One acidic residue, an aspartate at the turn between a helix and a loop, gives this site its character, because both antibody chains crowd around it. It belongs to a PTS EIIB type-3 domain-containing protein from Eubacteriales.

Target sequence: MKKFLVICKNTGQATAFKRVVLEHSEDNNLPIKWFFADDKNYLNTISEEGVDLVLISPEVILIEKQIKEALDKKGIEYFSMKPIDFGLRRMEKLMPMLEPYINKQD

The aspartate is D27. Beside it lie N28, N29, L30 and P31, and across from them a second helix offers M95, L98, E99 and I102: a greasy strip with acidic edges. The binder is an antibody Fv, numbered sequentially along each chain.

Starting heavy and light chains: VH: QVQLVQSGAEVKKPGASVKVSCKASGYSFIFYNLHWVRQAPGQRPEWMGWISPLNGKTKYSQKFQDRVNLTRDTSASTVFMELINLRFEDTAIYYCIRLDPIDPWGQGTLVTVSS VL: EIVLTQSPLSLPVTLGQPASISCRSSQDFDDISDLRRINWFQQRPGQSPRRLIYKGSRRSSGVPDRFSGSGSGTDFTLRISRVEAEDIGVYYCMQTLKTPSTFGQGTRLEIK

A model of the two together, with the target as the first chain:
Amino acid sequence: MKKFLVICKNTGQATAFKRVVLEHSEDNNLPIKWFFADDKNYLNTISEEGVDLVLISPEVILIEKQIKEALDKKGIEYFSMKPIDFGLRRMEKLMPMLEPYINKQD
Amino acid sequence: QVQLVQSGAEVKKPGASVKVSCKASGYSFIFYNLHWVRQAPGQRPEWMGWISPLNGKTKYSQKFQDRVNLTRDTSASTVFMELINLRFEDTAIYYCIRLDPIDPWGQGTLVTVSS
Amino acid sequence: EIVLTQSPLSLPVTLGQPASISCRSSQDFDDISDLRRINWFQQRPGQSPRRLIYKGSRRSSGVPDRFSGSGSGTDFTLRISRVEAEDIGVYYCMQTLKTPSTFGQGTRLEIK
């Protein structure tokens, strides 16, 4: 069971993205536990849950460098989502980005 | 361009078995369950089950659970549907489908059961 | 098992006129996430089914905007605003809310 964290805000786009990714994960029985936190709480979520991968949404672009620096210090893998993939909830584009992190034995 | 390409038509006798393949391309194979649906002549489509390519887990319709077996070969991006103890009423076109999103159905495989 | 009941089963229409196909579920689709579990397919003679509408109301790529889907609760509708000759075929509703996924009986659309 992998633990993936999406850093996003409490917007309509983020709510829609959360719904779509959780539906896809459930419908396809993916061994992923999803977490969602904003730019003020993501470190607490990492501390409490221990995550394997962070997906950085375009909603936090203004502090993305700061987020990356914090994740680098913790040794946590991450990637930034393309605005079109997040905004249009393009699972067929997101899933290839996740593949390296799901096939590994932990 | 998501594609699901199925093996060719089969003619079988009652009591035999059939194994239909479905090769997937154009998407991340392991992240989408593949479903099997059949359609007998003049009938509505009928869902048979799904398989997870990631771990091989399956779910079967209760009607078919004693006779259907779904497997996959991840290295070939292929799933297989085996139906055993064939009956005349199993004559149908069998489709593999990605169901969320519902994208192209496979082209279908006609299985004819006749004596 | 969720039963989907379509009406009418046969729908003769005049070219250029609207058409509506009803699909009634034996179980409630109670919230917005449930409503996205209704899909509509077109099957032309001798062809495999083609997805028209998914997630309740979204048109598939290449589907003309004269097709639309709507509904709530137990009642769902596929509407064709102006029927064209290429629209001849059988139309199915399908649900993915509960396993086993099920289809309606089909509605045969014919030109008068």

In the starting model, heavy-chain F31 sits in the greasy strip, and its backbone hydrogen-bonds to target H24. Heavy-chain N33 bonds around D27, N28 and N29. Light-chain R36 and R37 pair with target E23 and D27, while heavy-chain D100 sits uncomfortably close to D27, negative beside negative. The structures and binding effects described here are believable, but all are computed and none has been measured.

Each candidate below carries two swaps and is compared with the running best.

## Trial 1: heavy-chain S28R + S52K

Both swaps replace a small serine with a long, positive side chain. In the running best, S28 (CDR-H1) only grazes target M95, P96 and E99, and S52 (CDR-H2) just brushes N28.

S28R + S52K may render the binder far less potent at binding the target than the running best, by prediction, so the starting design stays. The modelled complex is too uncertain to read new contacts from. Charge alone does not explain the drop, since E99 is acidic; the added bulk may fit poorly.

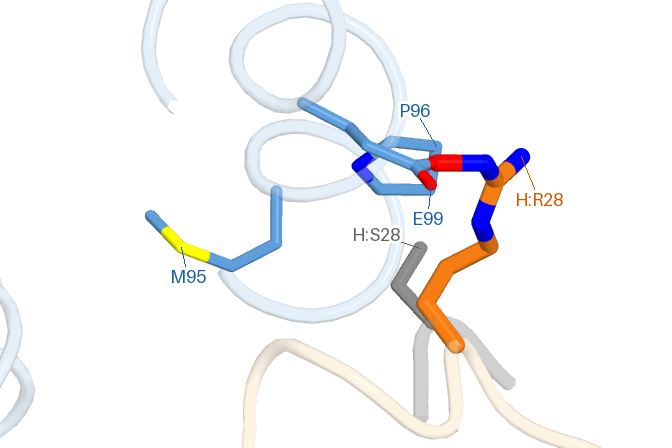
Heavy-chain S28R near target M95, P96 and E99, with the old side chain in gray, the new one in orange and the target's residues in blue. Here and below, any dashes link polar atoms that lie close in one sampled model; the discussion ignores those that don't recur across predictions.

## Trial 2: heavy-chain F31Q + light-chain R36W

F31 (CDR-H1) lies against target L30, M95, L98, E99 and I102, with its backbone bonded to H24. R36 (CDR-L1) forms a salt bridge with E23, though target R19 is also near.

Logged: F31Q + R36W. Predicted affinity for the target: worsened. The running best is unchanged. Q31 keeps the backbone bond to H24 and its side chain bonds to the backbone of M95, but it no longer touches L98 or E99. W36 rests on R19 and E23 without a salt bridge. A likely reason is that polar glutamine suits the greasy strip less well than phenylalanine, though R36W may share the blame.

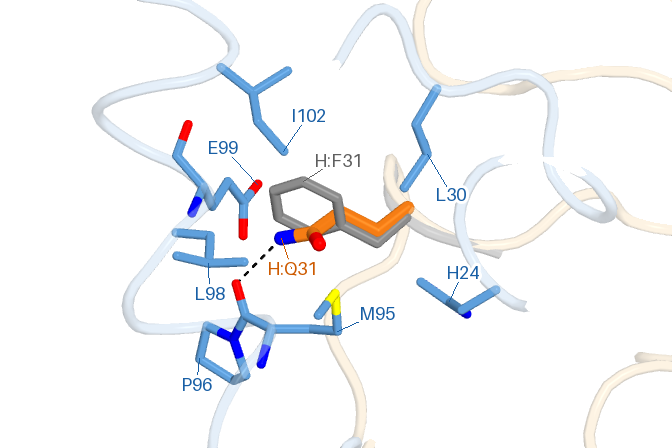
Heavy-chain F31Q among target H24, L30, M95, P96, L98, E99 and I102.

## Trial 3: light-chain D34E + I38F

Both positions are in CDR-L1, and neither has a lasting contact with the target. D34E keeps the negative charge on a longer side chain; I38F trades one greasy side chain for a larger, aromatic one.

Annotation, D34E + I38F: probably a better binder, by prediction. Both swaps are carried forward. The new residues still do not touch the target, but contacts appear elsewhere: light-chain R36 now pairs with D27 and loses its clash of charge with R19, while heavy-chain S28 bonds to E99 and Y32 to E92. The benefit may therefore be indirect, perhaps through the shape of the loop.

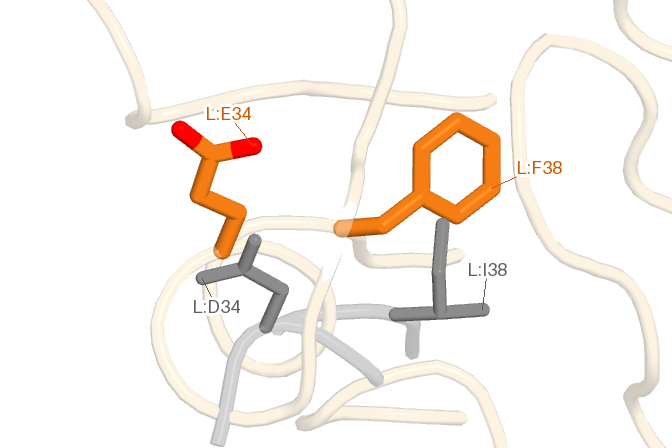
Light-chain D34E and I38F, with no target residue close enough to be drawn.

## Trial 4: heavy-chain N33Y + light-chain R36K

N33 (CDR-H1) bonds to the backbone of D27 and to N29, while its own backbone bonds to N28. R36 now forms salt bridges with target E23, E26 and D27. Lysine keeps its positive charge; tyrosine is much larger than asparagine.

The N33Y + R36K candidate is built from the running best. Toward the target, it is predicted to be by far the weaker binder, and it is set aside. No dependable new contacts can be described. Since R36K preserves charge, tyrosine's size in a close-packed spot is a plausible cause, but the pair does not prove it.

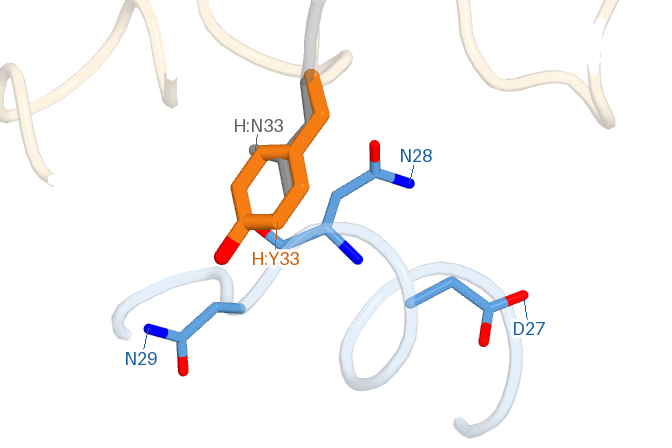
Heavy-chain N33Y beside target D27, N28 and N29.

## Trial 5: heavy-chain S52V + light-chain T99E

At this stage neither S52 (CDR-H2) nor T99 (CDR-L3) has a steady contact with the target. Valine is greasier than serine; glutamate adds a negative charge.

Grafting S52V + T99E onto the running best is predicted to improve its grip on the target, and both swaps are kept. V52 now rests against N29, and heavy-chain I30 reaches I102. E99 of the light chain, not to be confused with the target's E99, touches nothing on the target. The extra greasy surface of valine may help, though T99E cannot be ruled out as a contributor.

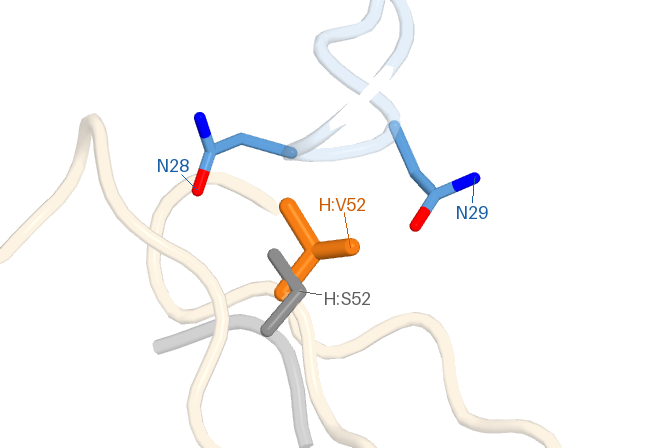
Heavy-chain S52V near target N28 and N29.

## Trial 6: heavy-chain S28F + Y32F

S28 now lies against M95 and P96 and bonds to E99. Y32 (CDR-H1) lies against H24 and M95. One swap adds a large ring; the other removes only a hydroxyl.

S28F + Y32F may render the binder far less potent at binding the target, the prediction says, and the running best stands. F28 touches P96 and E99 but leaves M95 and loses the bond. F32 keeps H24, gives up M95 and meets E92. I30 and V52 also lose their contacts with I102 and N29. Bulk at position 28 may disturb the fit, but losing the tyrosine hydroxyl could matter as well.

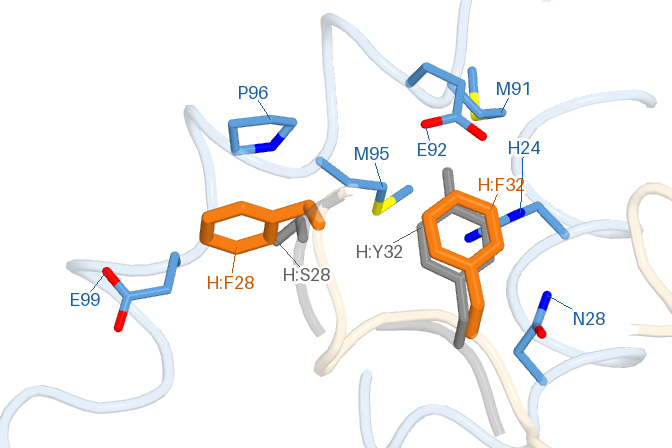
Heavy-chain S28F and Y32F near target H24, N28, M91, E92, M95, P96 and E99.

## Trial 7: heavy-chain S28A + light-chain R37K

S28 has the same contacts as before, including its bond to E99. R37 (CDR-L1) forms salt bridges with target E26 and D27. Alanine cannot make the serine's side-chain bond; lysine retains the positive charge.

Logged: S28A + R37K. Predicted affinity for the target: about maintained. With no clear gain, neither swap is carried forward. A28 still rests against M95 and P96, and K37 holds D27 but not E26. The small size at 28 and the positive charge at 37 both survive, which may be why little changes.

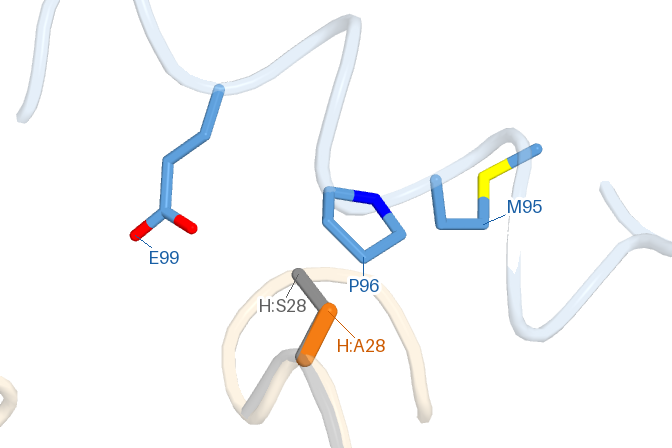
Heavy-chain S28A near target M95, P96 and E99.

## Trial 8: heavy-chain S28K + D100L

S28 is again the small residue beside M95, P96 and E99. D100 (CDR-H3) lies against D27 despite their matching charges. Leucine removes that repulsion, and lysine offers E99 an opposite charge.

Annotation, S28K + D100L: probably a much worse binder, by prediction. The running best remains. K28 does form a salt bridge with E99, and L100 still touches D27. Yet I30 loses I102, Y32 loses M95, and N33 loses its bond to the backbone of D27. One better-matched charge apparently does not repay those losses.

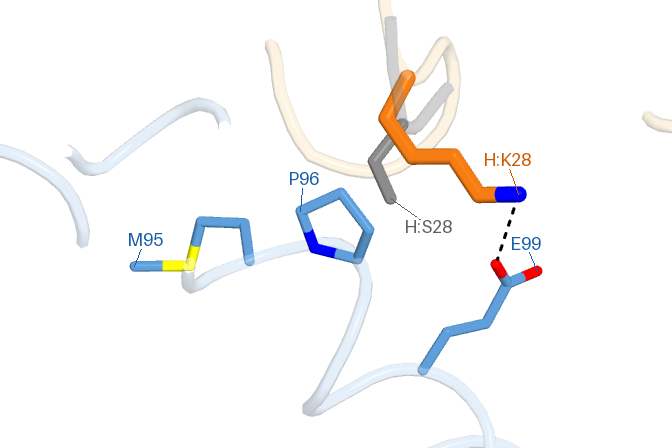
Heavy-chain S28K near target M95, P96 and E99.

## Trial 9: heavy-chain S28W + Y32D

Here the small S28 becomes the largest aromatic residue, while Y32, resting on H24 and M95, becomes a short, negative one.

The S28W + Y32D candidate is built from the running best. Toward the target, it is predicted to be far weaker, so it is dropped. The model places it too loosely to list contacts. Aspartate offers no aromatic surface to M95, a likely part of the problem, with tryptophan's bulk another.

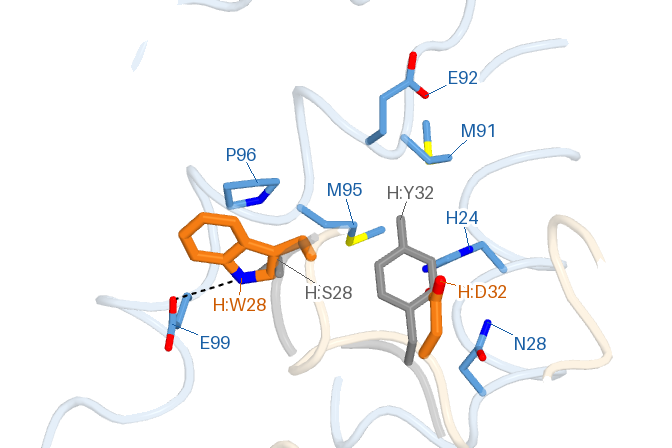
Heavy-chain S28W and Y32D near target H24, N28, M91, E92, M95, P96 and E99.

## Trial 10: heavy-chain N33A + D103S

N33 still bonds to the backbone of D27 and to N29, and its backbone to N28. D103 (CDR-H3) has no steady target contact. Alanine gives up the asparagine's side-chain bonds; serine removes a negative charge.

Grafting N33A + D103S onto the running best is predicted to improve its grip on the target, and both swaps are carried forward. A33 keeps the backbone bond to N28 and its contact there. F31 gains I32, and the backbone of D100 bonds to N28, although light-chain R37 loses E26. A small, nonpolar residue may settle more easily here, but D103S could also contribute.

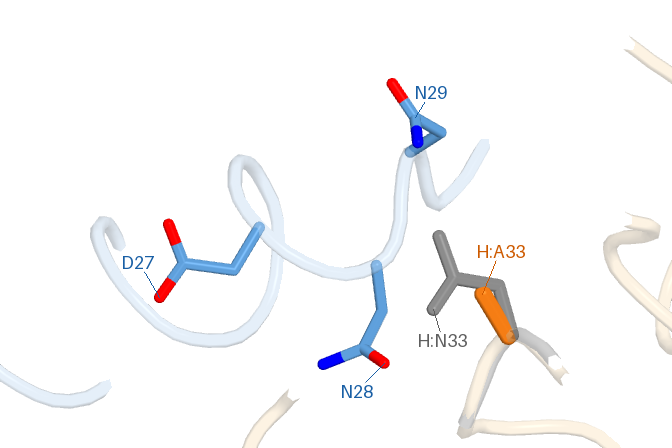
Heavy-chain N33A near target D27, N28 and N29.

## Trial 11: heavy-chain I30Y + F31Y

I30 (CDR-H1) rests on E99 and I102. F31 now touches L30, I32, M95, L98, E99 and I102. Both swaps bring in a tyrosine hydroxyl.

I30Y + F31Y may render the binder far less potent at binding the target, again by prediction, and the running best is kept. Its pose is too doubtful to yield contacts. Placing polar hydroxyls against a mostly greasy surface is a reasonable suspect.

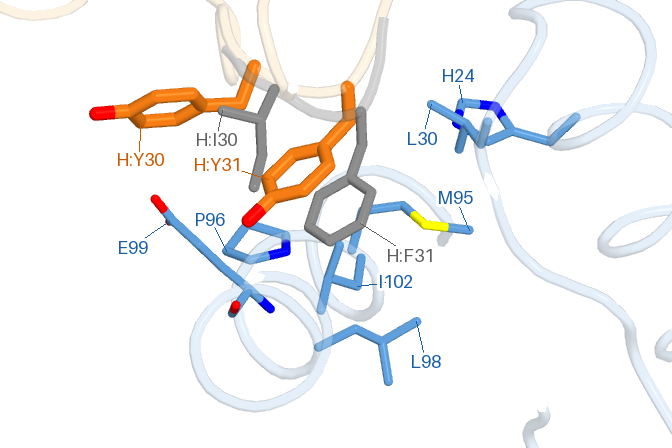
Heavy-chain I30Y and F31Y near target H24, L30, M95, P96, L98, E99 and I102.

## Trial 12: heavy-chain F31Y + L54F

F31 has the broad contacts just described. L54 (CDR-H2) rests on P31 and I102, and phenylalanine would be a bulkier greasy side chain there.

Logged: F31Y + L54F. Predicted affinity for the target: much worsened. Nothing is carried forward, and no trustworthy contacts emerge. The hydroxyl at 31 may be poorly placed, or the ring at 54 too large; the pair cannot say which.

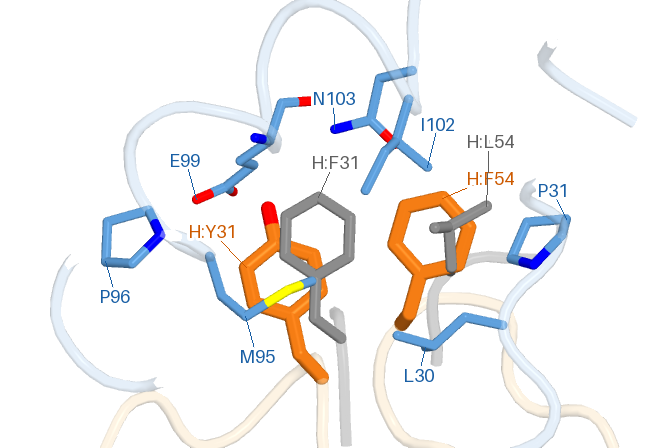
Heavy-chain F31Y and L54F near target L30, P31, M95, P96, E99, I102 and N103.

## Trial 13: heavy-chain F29H + Y32R

F29 (CDR-H1) only skims E99, while Y32 lies against H24 and M95. Both aromatic residues give way to more polar ones, and arginine is also positive.

Annotation, F29H + Y32R: probably a far worse binder, by prediction. The running best holds. The new contacts cannot be read with confidence. Loss of the tyrosine ring beside M95 may weaken the fit, though F29H is untested alone.

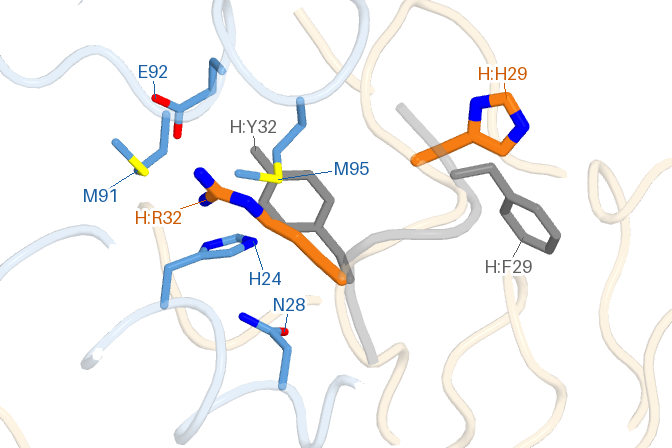
Heavy-chain F29H and Y32R, laid onto the earlier design's pose, near target H24, N28, M91, E92 and M95.

## Trial 14: heavy-chain Y32T + light-chain R36N

Y32 has the same two partners, H24 and M95. R36 forms salt bridges with E23 and D27. Threonine is small and lacks a ring; asparagine has no charge.

The Y32T + R36N candidate is built from the running best. Toward the target, it is predicted to be much the weaker binder, and it is not adopted. Its contacts are unresolved. The swaps remove an aromatic surface and a positive charge facing acids, and either loss could plausibly hurt.

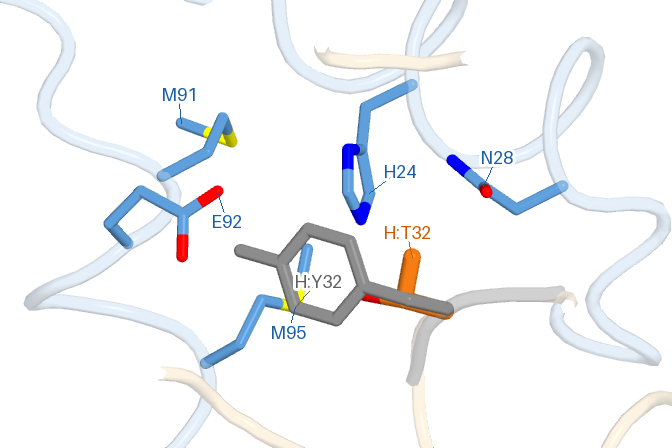
Heavy-chain Y32T near target H24, N28, M91, E92 and M95.

## Trial 15: heavy-chain F31Y + P101L

F31 is still the broad greasy contact, its backbone bonded to H24. P101 (CDR-H3) merely skirts E92.

Grafting F31Y + P101L onto the running best is predicted to loosen its grip on the target severely, so neither swap is kept. Y31 touches M95 and E99 and its side chain bonds to the backbone of E99, but it loses H24, L30, I32, L98 and I102. L101 touches nothing steadily. Y32 and S28 gain bonds to E92, while S28 loses M95 and its bond to E99, and I30 loses I102. The new polar contacts probably do not make up for the lost greasy ones.

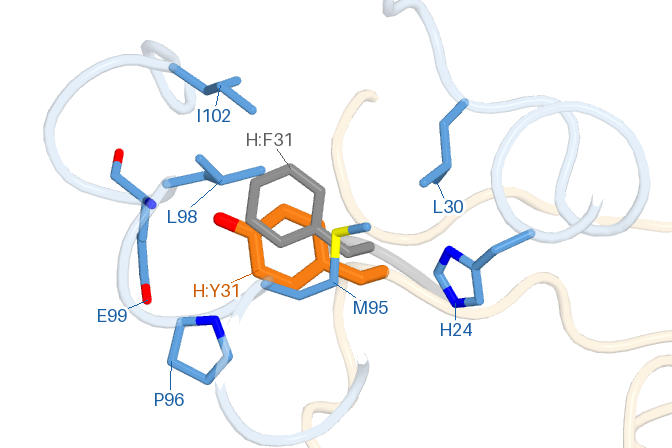
Heavy-chain F31Y near target H24, L30, M95, P96, L98, E99 and I102.

## The final design

The overall best is the candidate from Trial 10, predicted to bind far better than the start. It carries light-chain D34E, I38F and T99E with heavy-chain S52V, N33A and D103S.

Final heavy and light chains: VH: QVQLVQSGAEVKKPGASVKVSCKASGYSFIFYALHWVRQAPGQRPEWMGWIVPLNGKTKYSQKFQDRVNLTRDTSASTVFMELINLRFEDTAIYYCIRLDPISPWGQGTLVTVSS VL: EIVLTQSPLSLPVTLGQPASISCRSSQDFDDISELRRFNWFQQRPGQSPRRLIYKGSRRSSGVPDRFSGSGSGTDFTLRISRVEAEDIGVYYCMQTLKEPSTFGQGTRLEIK

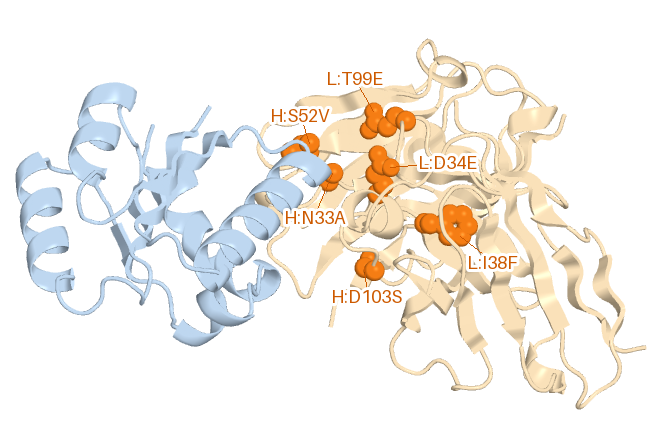
The whole final complex, with the target in pale blue, the binder in pale orange and the side chains that differ from the start as orange spheres.

## What this target wants from a binder

The predictions favor a greasy heavy-chain core. Phenylalanine at 31 is the centerpiece: glutamine and tyrosine there both appear only in weaker candidates. Tyrosine at 32 also looks worth keeping, since every candidate that changes it falls far behind. Isoleucine at 30 and leucine at 54 fill the neighboring greasy surface, though their replacements are tested only alongside F31Y.

Near the asparagines, small or modest side chains fare best: alanine at 33 and valine at 52 both arrive in improved candidates. At 28, serine and alanine are tolerated, while large residues appear only in losing pairs, even when lysine finds its salt bridge with E99.

On the light chain, positive charge at 36 and 37 suits target E23 and D27. Arginine is the safer choice at 36; lysine seems acceptable at 37. What to avoid, then, is bulk at 28 and 33, and polar groups in place of F31. Because every candidate pairs two swaps, these lessons remain leanings, not isolated effects.